Client: The target is the bacterial flagellar secretion chaperone FliS: MVNAYSDNYLKNQIDSATKEQLLIMFYDGAIRFIARAIKAITENNNEQKTYCINKASAIISELSATLDHKIGEDIAADLASLYDYMNRELIRANINNNSDSLAIVTKLLTDLRDTWTEAIQSQNKSAESRSLLSDKVDSFSVSL

The starting binder is: SLAGLSPEELREVMQERFQPIMEAAFNNPAFLESVANIVSDVPGISEEEKERIKKDLLRRIENGEDDQ

Here is the predicted structure of the unmutated complex.
């Protein structure tokens, strides 16, 4: 009973988490690594700085790779270019020990995360209204 | 929480689960405007590129008005 957390358990947790929550977790993860990189610069810890920048860059690259260019067309291309800019700024920050470049990337990631959060909240309000109507018809175990 | 997944597992989950979010967001005028503003505020971006982004945004919003 030791490794009950195999691929099936992880897949169940992923299936339980909404797609929106996964997206926000990626943004928050990248932002946290950049914050650690900024701290590492002030502590003159190049090894930690490089590690954190590389982790943030990997997350941004995954966000870019998941874009659907067929659906998004121009907007997906614009987002991909924005992620490319962020990765270039992360490289520049690592080479130059430049926390200003890291702050720029943090702002862009925060703005994007907030934009997604607003869009998700708008969808959840619409889904909540539909779910409320469906609950009246479906009558879950809550009422019966 | 979900940080323990392999890169391949995460990519597969994101691609499958993320597509409806992308479709909804890419058809949402408020989302499109916010992204265009963010991209336009990138330091060093040319005024020519800002205008292209804004024109493309307006075209997408006009074409996306399917409730006419």
């Amino acid at each position: 009973m030791v490794n009950a957390y195999s691929d099936n358990y992880l897949k169940n947790q992923i299936d339980s988490a909404t797609k929106e929550q996964l997206l926000i977790m990626f943004y928050d993860g990248a932002i946290r690594f950049i914050a650690r990189a900024i701290k590492a610069i002030t502590e003159n810890n190049n090894e930690q700085k490089t590690y954190c920048i590389n982790k943030a860059s990997a997350i941004i690259s995954e966000l870019s790779a998941t874009l659907d260019h067929k659906i998004g067309e121009d907007i997906a291309a614009d987002l991909a270019s924005l992620y490319d800019y962020m990765n270039r700024e992360l490289i520049r920050a690592n080479i130059n020990n430049n926390s200003d470049s890291l702050a720029i990337v943090t702002k862009l990631l925060t703005d994007l995360r907030d934009t997604w959060t607003e869009a998700i909240q708008s969808q959840n309000k619409s889904a909540e209204s539909r779910s409320l109507l469906s609950d009246k018809v479906d009558s879950f175990s809550v009422s019966l | 929480s979900l940080a323990g997944l392999s890169p391949e597992e995460l990519r597969e989950v994101m691609q499958e689960r993320f597509q409806p979010i992308m479709e909804a967001a890419f058809n949402n005028p408020a989302f499109l405007e916010s992204v265009a503003n963010i991209v336009s505020d990138v330091p060093g971006i040319s005024e020519e590129e800002k205008e292209r982004i804004k024109k493309d945004l307006l075209r997408r919003i006009e074409n996306g008005e399917d409730d006419q």

Consultant: Every structure and binding effect discussed here is computed rather than measured.

Client: Suppose the binder carried F18V and R60L. Would predicted binding be poorer?

Consultant: Yes, far poorer. Binder Phe18 originally rests against target Leu23 and Thr66, while Arg60 only grazes target Ile75. The mutant cannot be placed reliably, and neither replacement can be blamed separately.

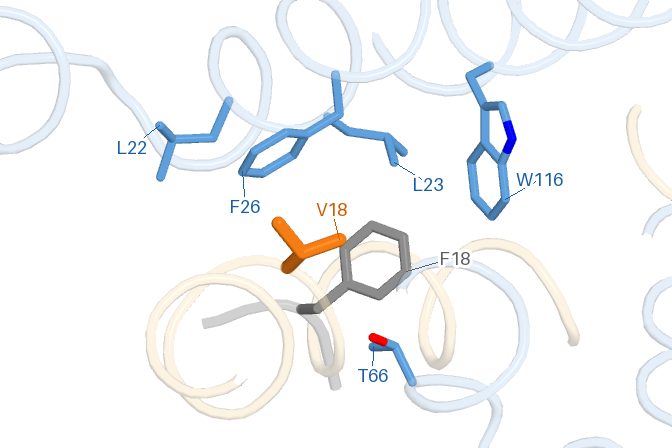
F18V near target Leu23 and Thr66, with the old side chain gray, the new one orange and target residues blue. The close-ups each come from a single predicted structure, whose polar contacts are dashed; the text follows the consensus of the predictions, so the two can differ.

Client: How does R60F alone compare with the working design?

Consultant: It falls far short in predicted affinity, again without a dependable placement. Binder Arg60's faint contact with target Ile75 does not explain that, though a positive charge may suit the nearby acidic target residues.

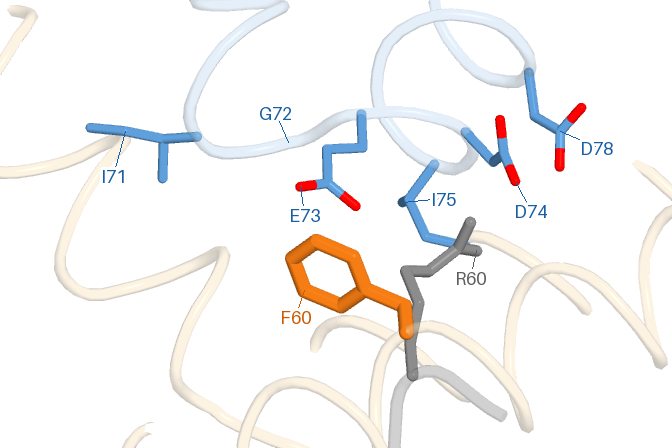
R60F near target Glu73, Asp74 and Ile75.

Client: Does R17M sacrifice binding strength?

Consultant: No, predicted strength improves, and this becomes the working design. Binder Arg17 lies against target Lys19; methionine keeps that contact and adds target Leu22. A neutral, greasy chain probably suits these neighbors better than a positive one, although binder Pro43 loses contact with target Tyr85.

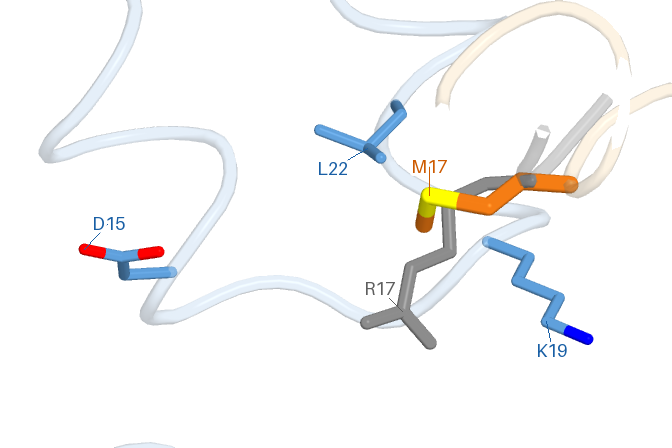
R17M near target Lys19 and Leu22.

Client: Would V42A make it a poorer binder?

Consultant: No, it is predicted to be about as good, so valine stays. Binder Val42 nestles against target Tyr85 and Leu108, whereas alanine merely brushes Leu82 and Leu108. Those loop contacts apparently contribute little.

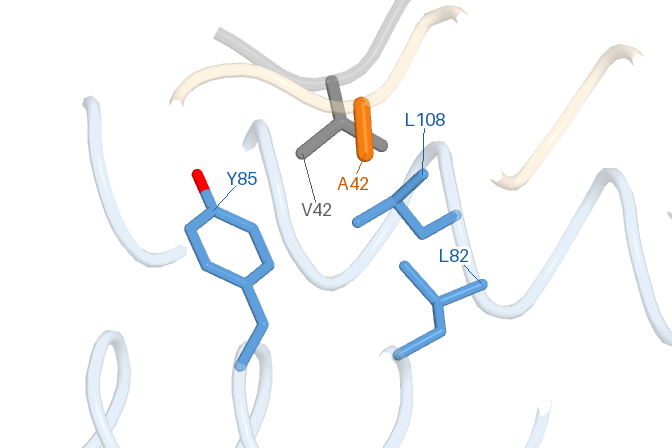
V42A near target Leu82, Tyr85 and Leu108.

Client: How does the mutant with F26L and I38T compare?

Consultant: Its predicted affinity is far lower, and no trustworthy complex emerges. In the working design, binder Phe26 covers target Ile71, Gly72, Ile75, Ala76 and Leu79, while Ile38 meets target Asp111 and Leu112. Both replacements reduce hydrophobic bulk, but their effects cannot be separated here.

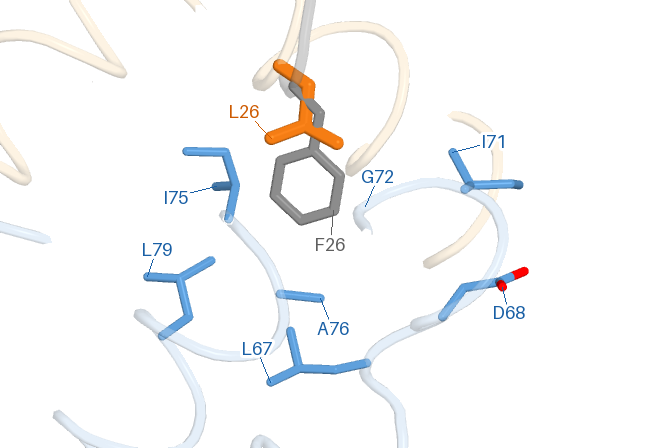
F26L near target Ile71, Ile75 and Leu79.

Client: Does G44E cost any strength?

Consultant: Yes, predicted binding weakens. Binder Gly44, in a loop, only skims target Tyr85. Glutamate leans on that ring and forms a salt bridge with target Arg92, but also approaches target Glu89, and binder Pro43 leaves target Ile104. Repulsion or lost loop flexibility may outweigh the new bridge.

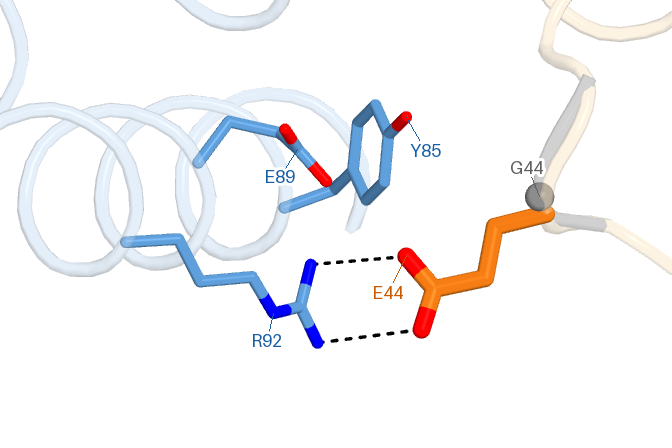
G44E near target Tyr85, Glu89 and Arg92.

Client: Suppose M14L and I45M were present. Would binding suffer?

Consultant: No, it is predicted to improve, and both are carried forward. Binder Leu14 keeps methionine's contacts with target Phe26 and Glu62 and adds Thr66. Binder Met45 reaches target Tyr85, where isoleucine had no lasting contact, and the backbone of binder Gly44 hydrogen-bonds to that tyrosine. Better surface coverage may offset the lost salt bridge between binder Arg60 and target Glu73, but neither replacement earns individual credit.

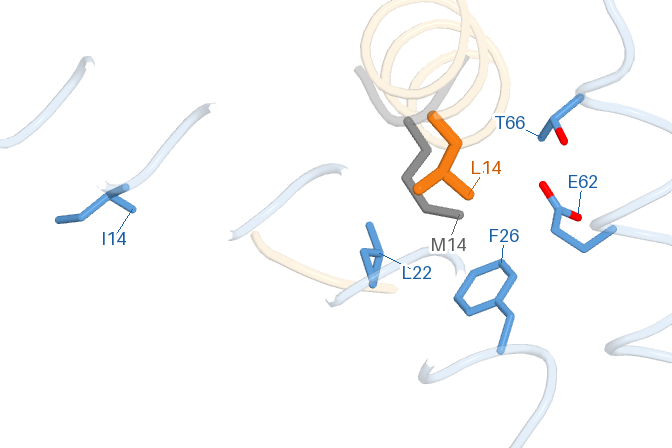
M14L near target Phe26, Glu62 and Thr66.

Client: Where does F31M stand against the working design?

Consultant: Far below it in predicted affinity. Binder Phe31, on the second helix, touches target Thr115, Trp116 and Ala119; methionine loses Trp116. Binder Ile21 also leaves that tryptophan, and binder Met22 and Phe26 shed contacts, suggesting that the rigid ring supports the surrounding interface.

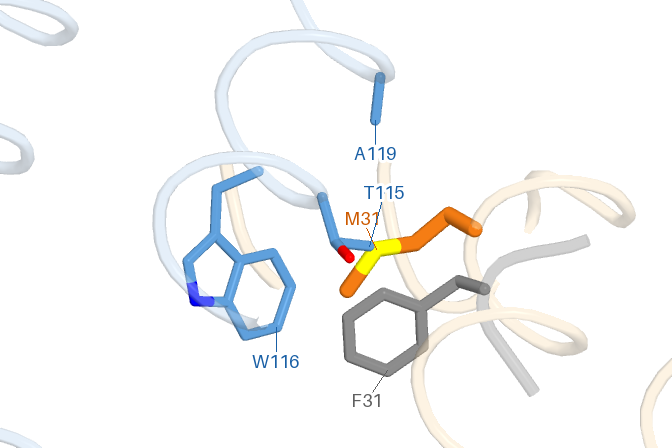
F31M near target Thr115, Trp116 and Ala119.

Client: Does Q15R give up binding strength?

Consultant: No, predicted strength is preserved, and the working design stands. Binder Gln15 sits against target Thr66; arginine instead hydrogen-bonds to the backbone of target Ala65, while binder Leu14 loses target Glu62. The exchange appears roughly even.

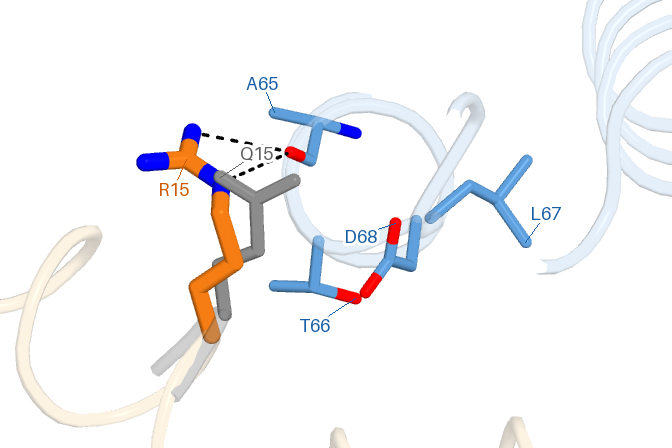
Q15R near target Ala65 and Thr66.

Client: Would the binder be poorer with M22G?

Consultant: Yes, much poorer in the prediction. Binder Met22 lies among target Thr66, Leu67 and Trp116, whereas glycine hardly reaches Trp116. The salt bridge from binder Arg59 to target Asp74 also disappears. Glycine probably leaves a cavity and may destabilize the first helix.

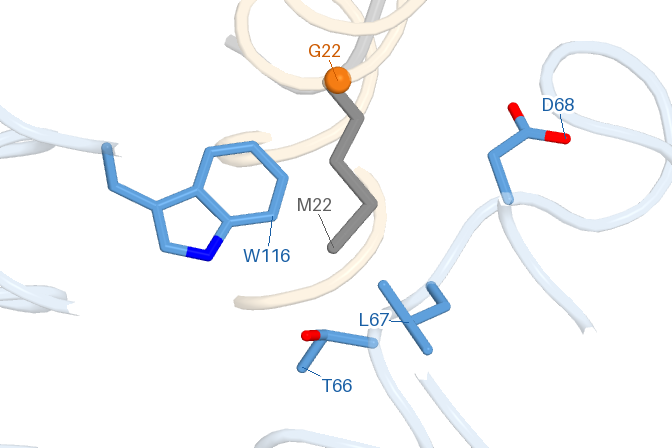
M22G near target Thr66, Leu67 and Trp116.

Client: How does I38T compare on its own?

Consultant: It falls short of the working design's predicted affinity. Binder Ile38 fits against target Asp111 and Leu112, but the smaller, polar threonine only grazes Leu108 and Asp111. This site seems to need a larger hydrophobic chain.

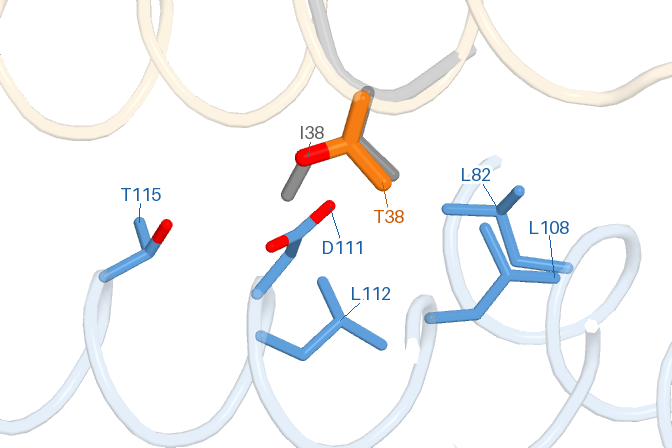
I38T near target Leu108, Asp111 and Leu112.

Client: Is strength sacrificed by L57F?

Consultant: No, predicted strength holds about level, so leucine stays. Both side chains touch target Ile75 from the binder's third helix, and phenylalanine adds target Asp78. Losses elsewhere, including binder Gly44's hydrogen bond to target Tyr85, may cancel that gain.

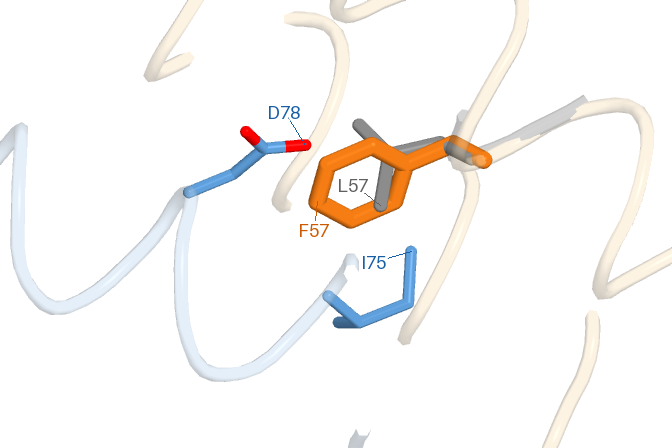
L57F near target Ile75 and Asp78.

Client: Suppose M22Y were present. Would it bind less well?

Consultant: No, it is predicted to bind better and becomes the working design. Binder Tyr22 retains methionine's contacts with target Thr66, Leu67 and Trp116 and adds a hydrogen bond to Thr66. Together with the glycine result, this suggests a site that needs filling and rewards a well-placed polar group.

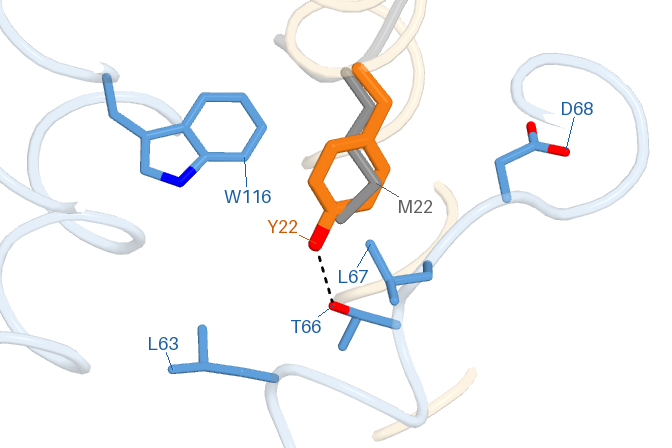
M22Y near target Thr66, Leu67 and Trp116.

Client: How does the mutant with L2Y and E23W measure up?

Consultant: It closely matches the working design in predicted affinity, and neither replacement is kept. Binder Leu2 touches target Ile14, whereas tyrosine finds no stable partner. At binder position 23, tryptophan contacts target Ile71 just as glutamate does, so the larger rings reach nothing new.

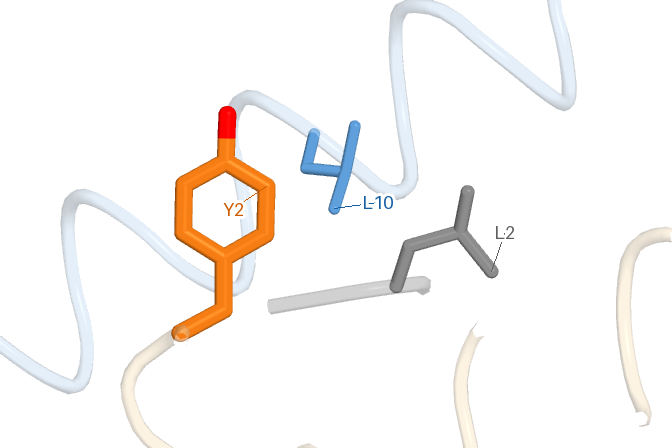
L2Y near target Leu10, with the old binder overlaid on the new pose.

Client: Does R52N sacrifice strength?

Consultant: Yes, predicted strength drops. Binder Arg52 forms a salt bridge with target Asp78, while the short, neutral asparagine makes no persistent contact. Binder Met45 also loses target Tyr85. Both reach and charge probably matter here.

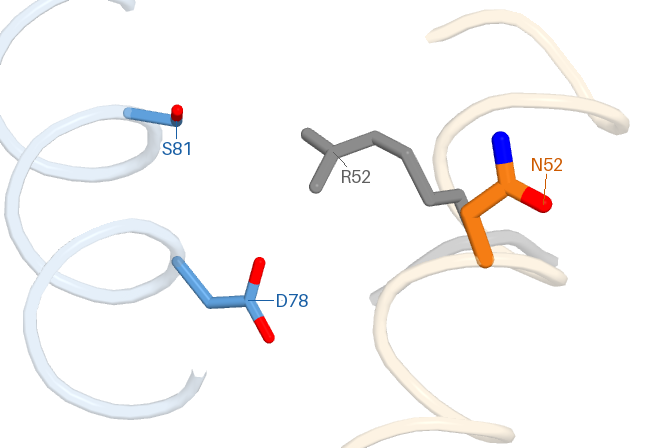
R52N near target Asp78 and Ser81.

Client: With Tyr22 now in the binder, would Q15R make it poorer?

Consultant: No, predicted binding is about the same, and glutamine stays. Binder Gln15 now hydrogen-bonds to the backbone of target Ala65 and touches Thr66. Arginine keeps only that bond, while binder Leu14 trades target Glu62 for Thr66. Either long polar chain seems adequate.

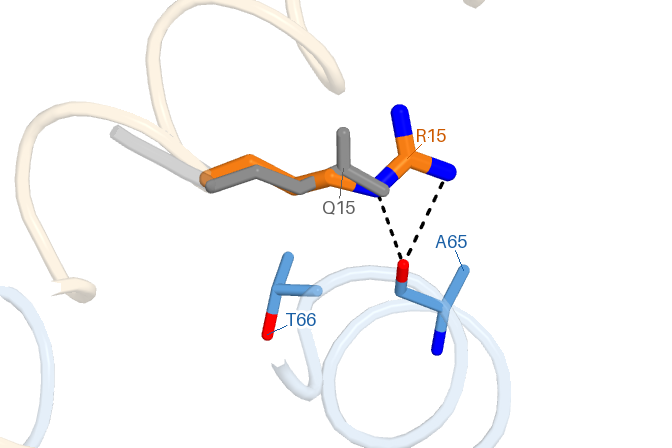
Q15R near target Ala65 and Thr66.

Client: How does D66L compare?

Consultant: Its predicted affinity is close to the working design's, and it is not adopted. Near the binder's C-terminus, neither aspartate nor leucine keeps contact with the target, which probably explains the indifference.

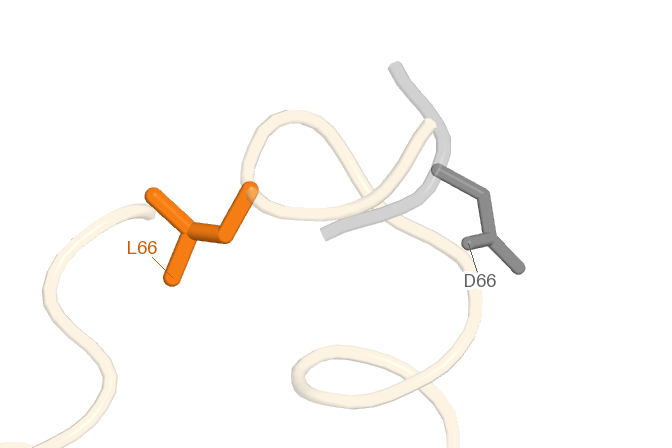
D66L with the old binder overlaid on the new pose and no target residue close enough to draw.

Client: Do R11Q and L57Q together cost strength?

Consultant: Yes, predicted binding is weaker, so both are dropped. Binder Arg11 forms a salt bridge with target Glu62 and touches Ala65; glutamine stays against Ala65 and hydrogen-bonds to its backbone, but loses the bridge. At binder position 57, leucine's contact with target Ile75 gives way to glutamine's with Ala77. Either loss could be responsible.

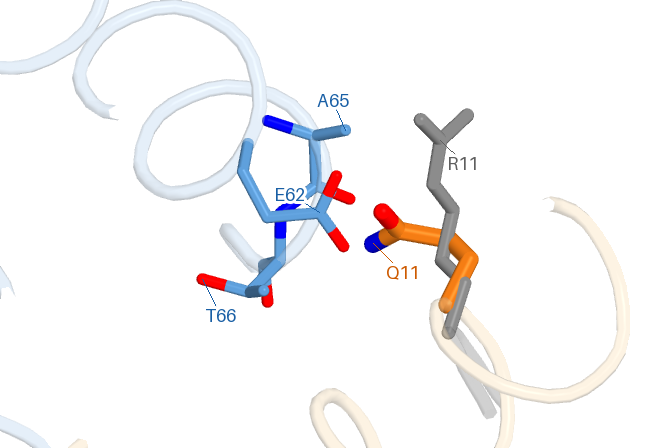
R11Q near target Glu62, Ala65 and Thr66.

Client: Which design is best overall?

Consultant: The one carrying M14L, R17M, M22Y and I45M, with a confidently modelled interface and predicted binding far better than the start: SLAGLSPEELREVLQEMFQPIYEAAFNNPAFLESVANIVSDVPGMSEEEKERIKKDLLRRIENGEDDQ

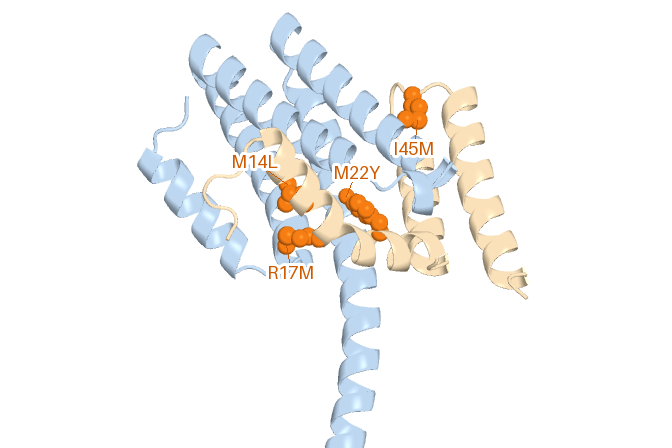
The final complex, with the target pale blue, the binder pale orange and side chains differing from the start as orange spheres.

Client: What does this target want from a binder?

Consultant: The predictions favor substantial hydrophobic side chains around target Trp116 and its neighbors: phenylalanine at binder position 31, isoleucine at 38, and at 22 a tyrosine that also hydrogen-bonds to target Thr66. Methionine suits position 17, beside target Lys19 and Leu22. Binder Phe18 and Phe26 look worth keeping and Leu14 and Met45 help as a pair, though none is tested alone.

Among charged residues, they favor binder Arg52 opposite target Asp78, Arg60 by target Glu73 and, less certainly, Arg11 opposite target Glu62. Binder positions 15, 42 and 66 tolerate the replacements tried. They argue against emptying position 22, removing the ring at 31, putting a small polar residue at 38 or phenylalanine at 60, and placing glutamate at 44 near target Glu89.